Designing a minibinder against Cas2

The surface that the binder covered on the CRISPR-associated endoribonuclease Cas2, from the Terrabacteria group, was a face of beta strands and their adjoining loops. It had a hydrophobic middle, with polar and charged side chains around the rim. All structures and outcomes here were computed, not measured in an assay.

Target sequence: MICLVVYDIPNDRLRAKVADICLDYGLERIQYSAFMGELNHNRQSELLQKLRRRVGSQEANLQLFPICDKDARLRREIVVAGDKGCKNRESA

Starting binder: MSEEEMFRLFVEFLRAMRKVQENGEEEPSEEARRAARRFLENFEEFAKKNPEEARQHVEILEFLRKNLSGKLLEFYDAFKEEVKRLA

Here is the predicted structure of the unmutated complex.
Amino acid sequence: MICLVVYDIPNDRLRAKVADICLDYGLERIQYSAFMGELNHNRQSELLQKLRRRVGSQEANLQLFPICDKDARLRREIVVAGDKGCKNRESA
Amino acid sequence: MSEEEMFRLFVEFLRAMRKVQENGEEEPSEEARRAARRFLENFEEFAKKNPEEARQHVEILEFLRKNLSGKLLEFYDAFKEEVKRLA
Repeated sequence: MICLVVYDIPNDRLRAKVADICLDYGLERIQYSAFMGELNHNRQSELLQKLRRRVGSQEANLQLFPICDKDARLRREIVVAGDKGCKNRESA
Repeated sequence: MSEEEMFRLFVEFLRAMRKVQENGEEEPSEEARRAARRFLENFEEFAKKNPEEARQHVEILEFLRKNLSGKLLEFYDAFKEEVKRLA
């Protein structure tokens, strides 16, 4: 199961740490702020939990796109604008 | 074409564009143009069978757009608009 992680993170240090976490999960950088790889559903959930914890309350827009998963039409996201991440196609 | 195969062509395009950016080039490479053509050639039929997945490609292209400028952005946007039209 392939997933793509993309992000827009203003803080340079947080952005670097997010990239390191993606690399630790075996994802490959395919663009400046884009990582891709094979992760099952559980590993994707673990990755998002680690990313959410590392981001904390810092400004970030991070989205995980599950590829070739017909039941997971919803992208997963971490958007910090002073509250919990919004679900589904919305950014806060 | 399967969703995985279509996504692999998509990734080939993204990687080719990254190479152009890393090399400091102002115009898309032949590799990037070829990858774009391969993707588009297969995308029309794919999008008819998989409309939600097709729109996903548009969403990713919109998100990654901010990493580009100049003639590379012009090429990227032309590709993105064609993908959007077929989706």

The starting binder laid its first and third helices across this surface. Each candidate was made from, and compared with, the best design so far, called the parent. Replacements were carried forward only where stated.

In the presence of F7I and F63K, predicted binding appeared diminished. The binder's F7, in helix 1, had rested against target I2, M36 and I67, and its F63, in helix 3, against target V6, Y7, N61 and Q63. The candidate could not be placed reliably. A charge beside target V6 may have been costly, as may the loss of either ring.

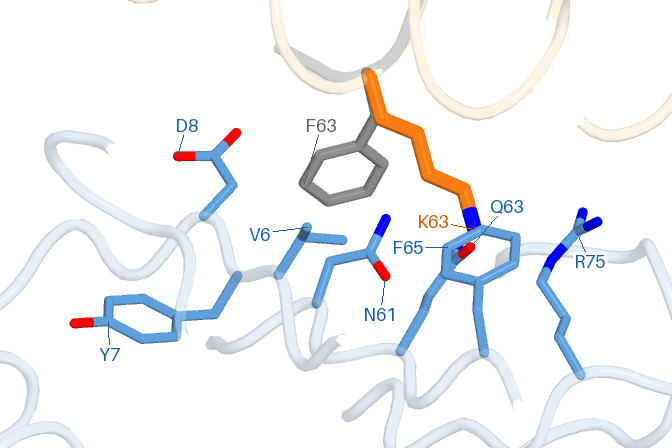
F63K overlaid on the parent's pose near target V6, Y7, N61 and Q63, with the old side chain gray, the new one orange and target residues blue. The close-ups each come from a single predicted structure, whose polar contacts are dashed; the text counts only contacts that most of the models share.

With E52K and Q56V in helix 3, the complex was predicted to form less readily. Binder E52 had made a salt bridge with target R73, while Q56 had touched target F65 and hydrogen-bonded to the backbone of P66. No dependable pose emerged, but lysine would tend to repel arginine, and a valine side chain cannot hydrogen-bond.

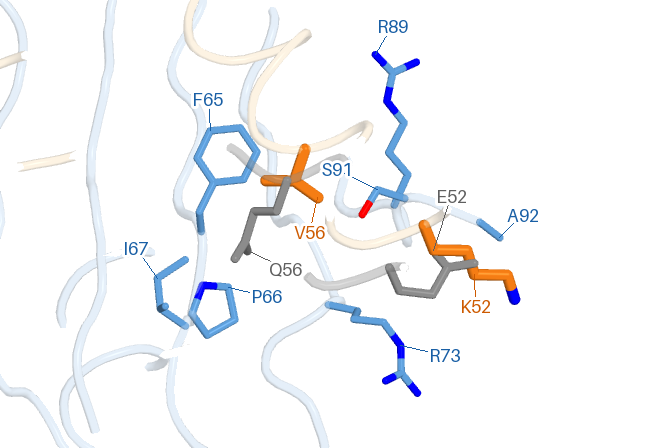
Q56V and E52K with target F65, P66, I67 and R73.

The F7Y candidate was set against the parent, and its computed binding was about the same. The tyrosine kept only I67 of the ring's target partners, while binder L14 and L64 gained contacts with target Q31. The added hydroxyl seemed to be tolerated without offering an advantage.

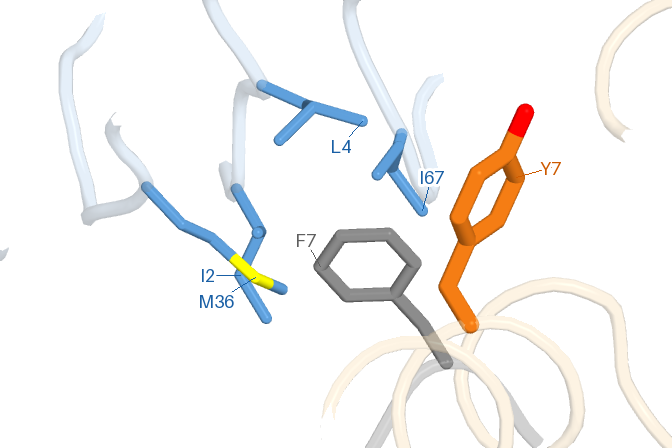
F7Y with target I2, L4, M36 and I67.

R18Y with F63M was expected to strengthen the complex. In helix 1, binder R18 had hydrogen-bonded to the backbone of target R29, but with the two positive charges close together. Tyrosine lay along target R29, I30, Q31 and Y32, plausibly exchanging repulsion for packing. The flexible M63 retained contact with target V6, Y7 and Q63. Target Q31 lost its hydrogen bond to binder Q21 and gained one to the backbone of L14. Neither replacement was tested alone, and both passed into the new parent.

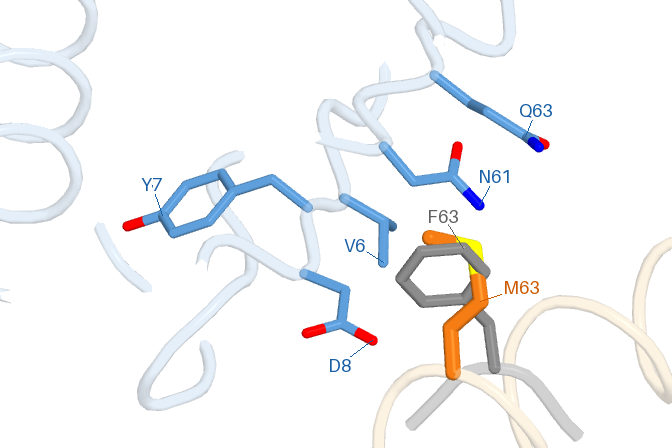
F63M with target V6, Y7, D8, N61 and Q63.

For Y18R with M63R, the prediction was greatly reduced binding. No trustworthy pose was obtained. Arginine at binder position 18 probably restored the repulsion with target R29, while at 63 it put a charge where methionine had covered target V6 and Y7.

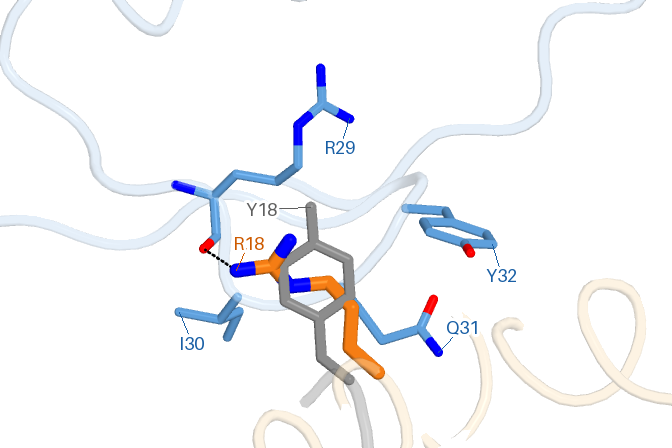
Y18R with target R29, I30, Q31 and Y32.

In modelled binding, the L64H candidate was severely impaired. The parent's L64, in helix 3, had nestled among target V6, Q31, S33 and A34, and with histidine the binder found no convincing placement. This single replacement suggested that the site suited an aliphatic side chain much better than a polar ring.

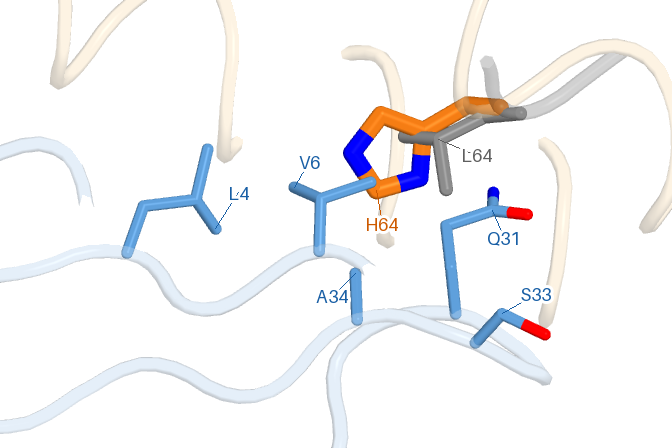
L64H overlaid on the parent's pose near target V6, Q31, S33 and A34.

In the presence of N50E and L64H together, predicted binding appeared sharply diminished. Binder N50 lay in a loop without lasting target contact, and the pose was again uncertain. Losing the leucine beside target V6 and A34 was enough to account for the result, so little could be learned about N50E.

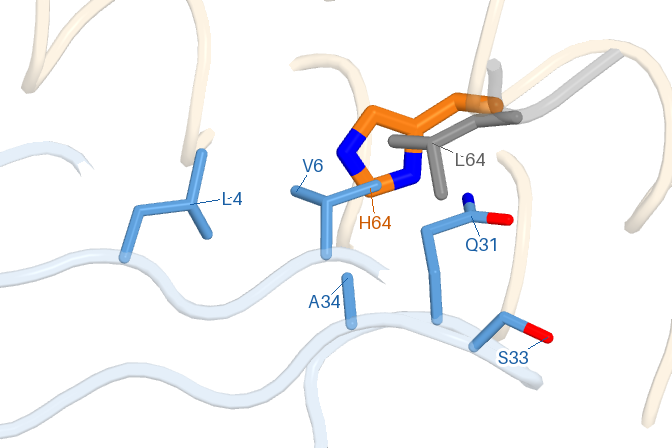
L64H from this pair, overlaid on the parent's pose near target L4, V6 and A34.

When the binder underwent L14Q and I60W, its complex was predicted to form far less readily. Binder L14 had packed against target Q31 and bonded to it through its own backbone, while I60 had sat on target L4 and F65. Tryptophan may have been too bulky there, or glutamine too polar at 14, but there was no reliable pose to check either idea.

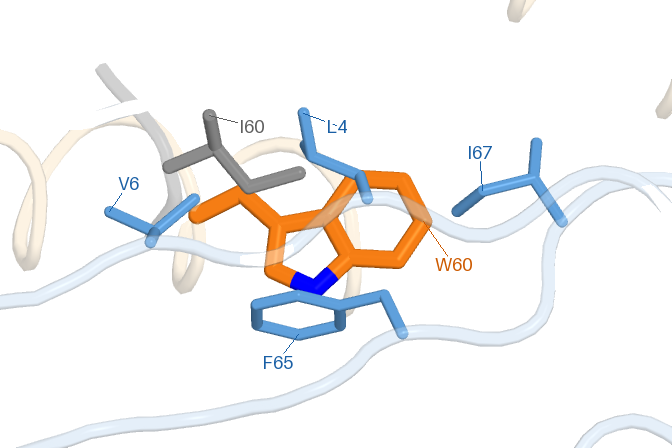
I60W overlaid on the parent's pose near target L4, V6, F65 and I67.

Set against the parent, the candidate with Q21R and K66F was far inferior in computed binding. Binder Q21 had leaned on target Y32, and K66 had formed a salt bridge with target D8. The new arrangement was unresolved. Phenylalanine could not have kept that charge pair, although the longer, charged side chain at 21 may also have contributed.

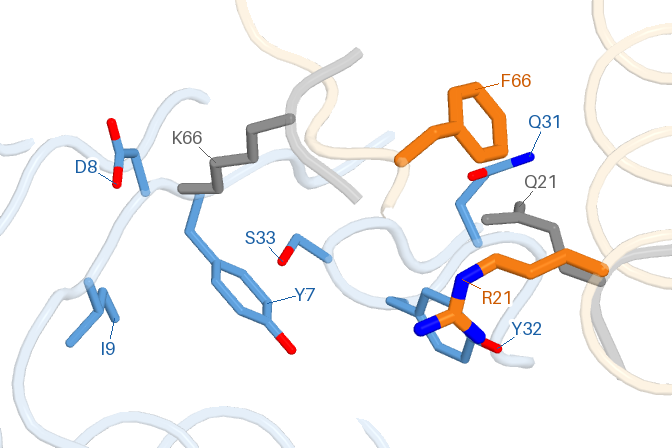
K66F and Q21R overlaid on the parent's pose near target D8 and Y32.

Y18V with M63L was expected to weaken the complex greatly. Both new side chains were hydrophobic, yet the binder could not be positioned with confidence. Valine probably lacked the reach of tyrosine across target R29 to Y32, and branched leucine may have fitted target V6 and Y7 less well than methionine.

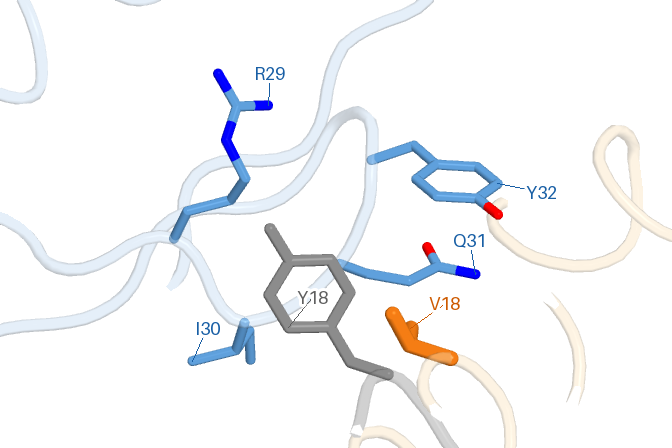
Y18V with target R29, I30, Q31 and Y32.

The predicted call on Y18Q with E22S was much reduced binding. Binder E22 had only grazed target Y32, whereas Y18 had covered the stretch from R29 to Y32. Loss of the ring therefore seemed the likelier cause, though the replacements came together and yielded no credible pose.

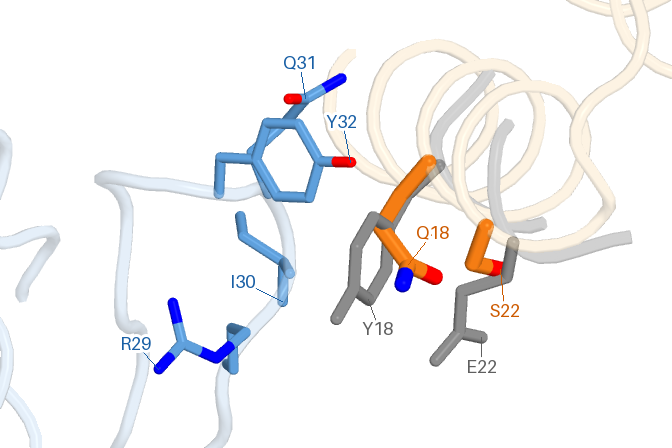
Y18Q and E22S with target R29, I30, Q31 and Y32.

Binding-wise, the L68Q candidate was predicted to be greatly improved. The leucine, in a binder loop just after helix 3, had made no persistent target contact, but glutamine hydrogen-bonded to target Q31. Its neighbor N67 also gained hydrogen bonds to the backbone of target Y32 and S33, while binder Q21 lost touch with Y32. The new amide seemed to anchor a small polar network beside the hydrophobic patch. This candidate became the parent.

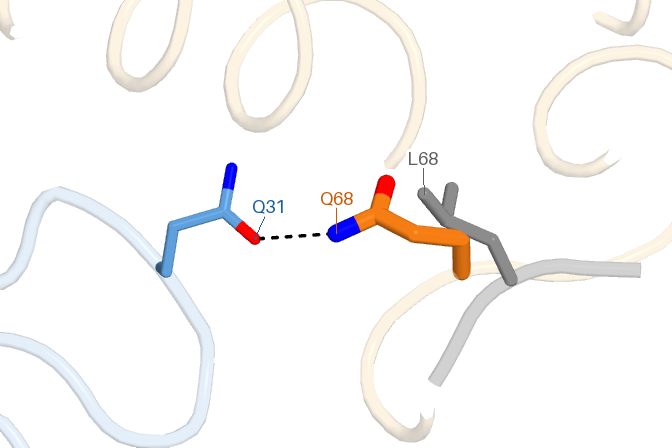
L68Q with target Q31.

In the presence of Y18Q and Q56I, modelled binding appeared strongly diminished. Binder Q18 still touched target Q31 and Y32 and bonded to the Y32 backbone, but no longer reached R29 or I30. I56 met target F65 as glutamine had. Elsewhere, binder E3 lost its salt bridge to target R73, and E22 its hydrogen bond to target Y32. The new hydrogen bond apparently did not repay these losses, though I56 may have shared responsibility.

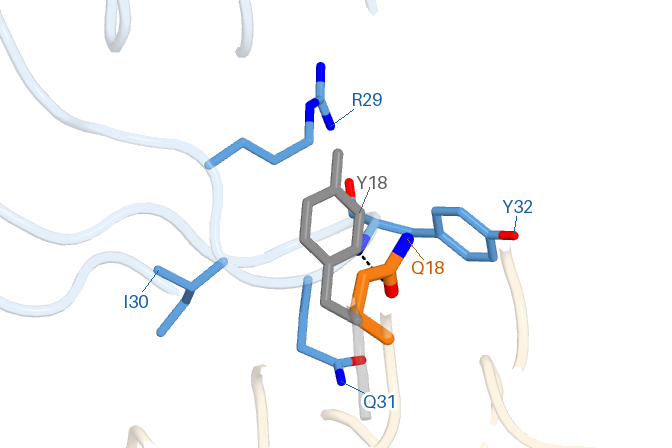
Y18Q with target R29, I30, Q31 and Y32.

With F7L and M63G, the complex was expected to form much less readily. Binder L7 kept contact with target I67 but lost L4, and glycine gave up the methionine's hold on target V6, Y7 and N61. Binder Q21 returned to target Y32. Both replacements removed nonpolar surface, and glycine may also have loosened helix 3.

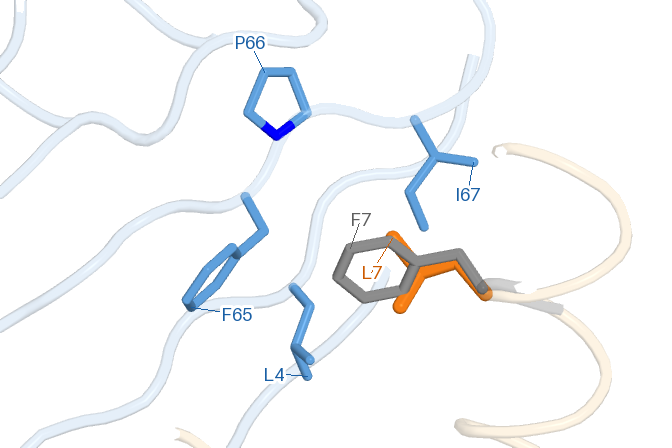
F7L with target L4, F65, P66 and I67.

The E81R candidate was compared with the parent, and its predicted binding was indistinguishable. This position in helix 4 did not engage the target with either side chain, which probably explained why a charge reversal was tolerated. A salt bridge between binder E53 and target R73 disappeared at no evident cost.

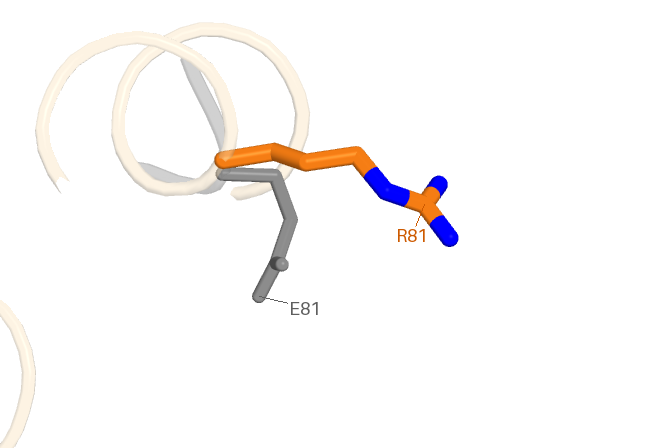
E81R, with no target residue near enough to be drawn.

L64R with Q68N was expected to weaken the complex severely. The binder adopted a different pose, in which R64 bonded to the backbone of target G26, away from the leucine's site at V6 and A34. The shorter N68 lacked the bond to target Q31. Arginine was probably hard to bury in the original site, but the two effects could not be separated.

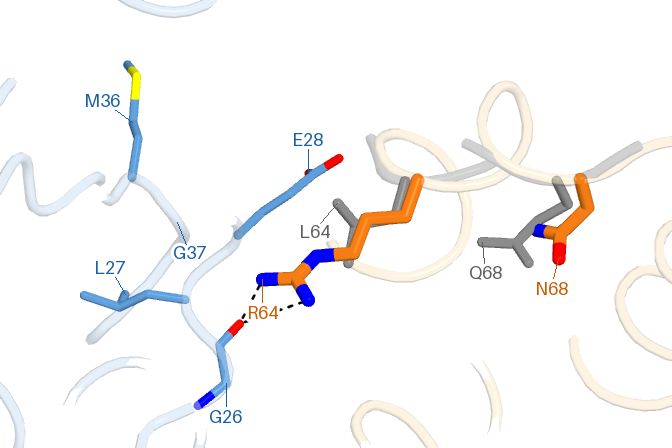
L64R and Q68N near target G26, L27, E28 and M36, with the parent overlaid on the candidate's pose.

For E53H, the prediction was essentially no effect on binding. In helix 3, binder E53 had lain against target R73 and paired with its charge, whereas histidine made no lasting contact. As with the E81R candidate, this salt bridge seemed dispensable, perhaps because water competes well for charges at a rim.

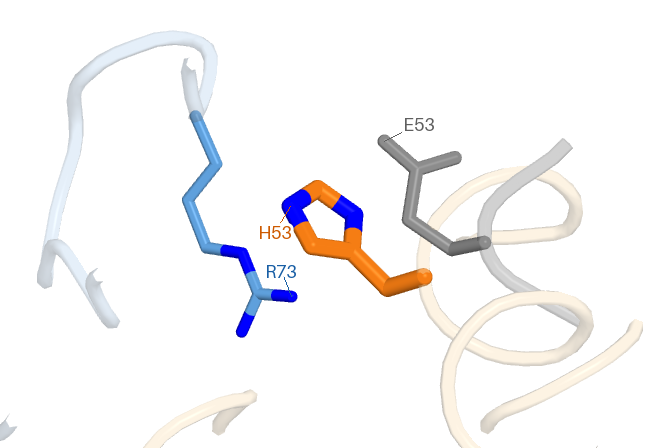
E53H with target R73.

In computed binding, the candidate with Q56N and E59L was improved. Binder E59, in helix 3, had formed a salt bridge with target R75, and leucine instead packed against target Q63, F65 and R75. N56 stayed on target F65 and added a hydrogen bond to R75. Binder I60 also reached target V6, while E3 ceased packing against target R73. The pair seemed to widen the hydrophobic contact while leaving R75 a polar partner, and both replacements were kept.

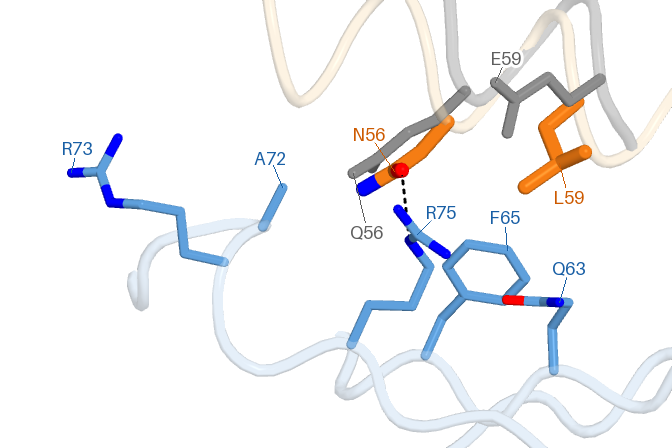
Q56N and E59L with target Q63, F65 and R75.

That candidate was the best design overall. It carried R18Y, Q56N, E59L, F63M and L68Q, had a confidently modelled interface, and was predicted to bind far better than the starting binder.

Final binder: MSEEEMFRLFVEFLRAMYKVQENGEEEPSEEARRAARRFLENFEEFAKKNPEEARNHVLILEMLRKNQSGKLLEFYDAFKEEVKRLA

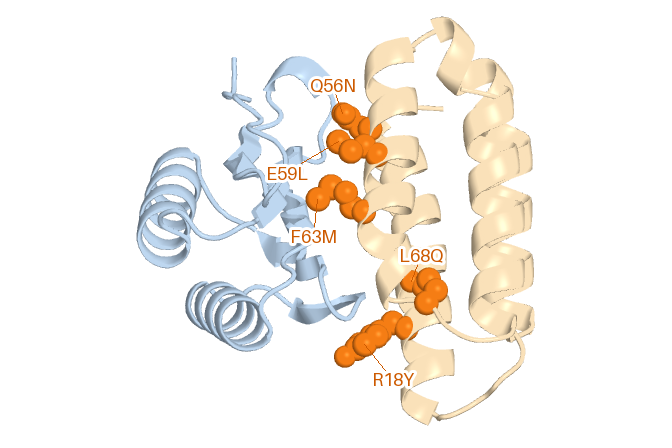
The whole final complex, with the target pale blue, the binder pale orange and side chains that differ from the start as orange spheres.

The predictions favored a nonpolar face on helix 3, with binder L59, I60, M63 and L64 covering target L4, V6, Y7, A34 and F65. On helix 1, they favored a broad, uncharged ring at 18 along target R29 to Y32, and accepted either phenylalanine or tyrosine at 7 beside target I67. Around this core they favored well-placed polar partners, above all Q68 for target Q31, alongside N67 for the backbone of target Y32 and S33 and N56 for target R75. Salt bridges from binder K66 to target D8 and from binder R15 to target E28 were retained, whereas the charges at binder 53 and 81 mattered little.

The clearest evidence was for leucine at 64 and glutamine at 68, since most other preferences came from paired replacements. With that caution, the predictions argued against polar or charged side chains at 64, positive charge or glycine at 63, smaller side chains or arginine at 18, great bulk at 60, and removal of the charge at 66.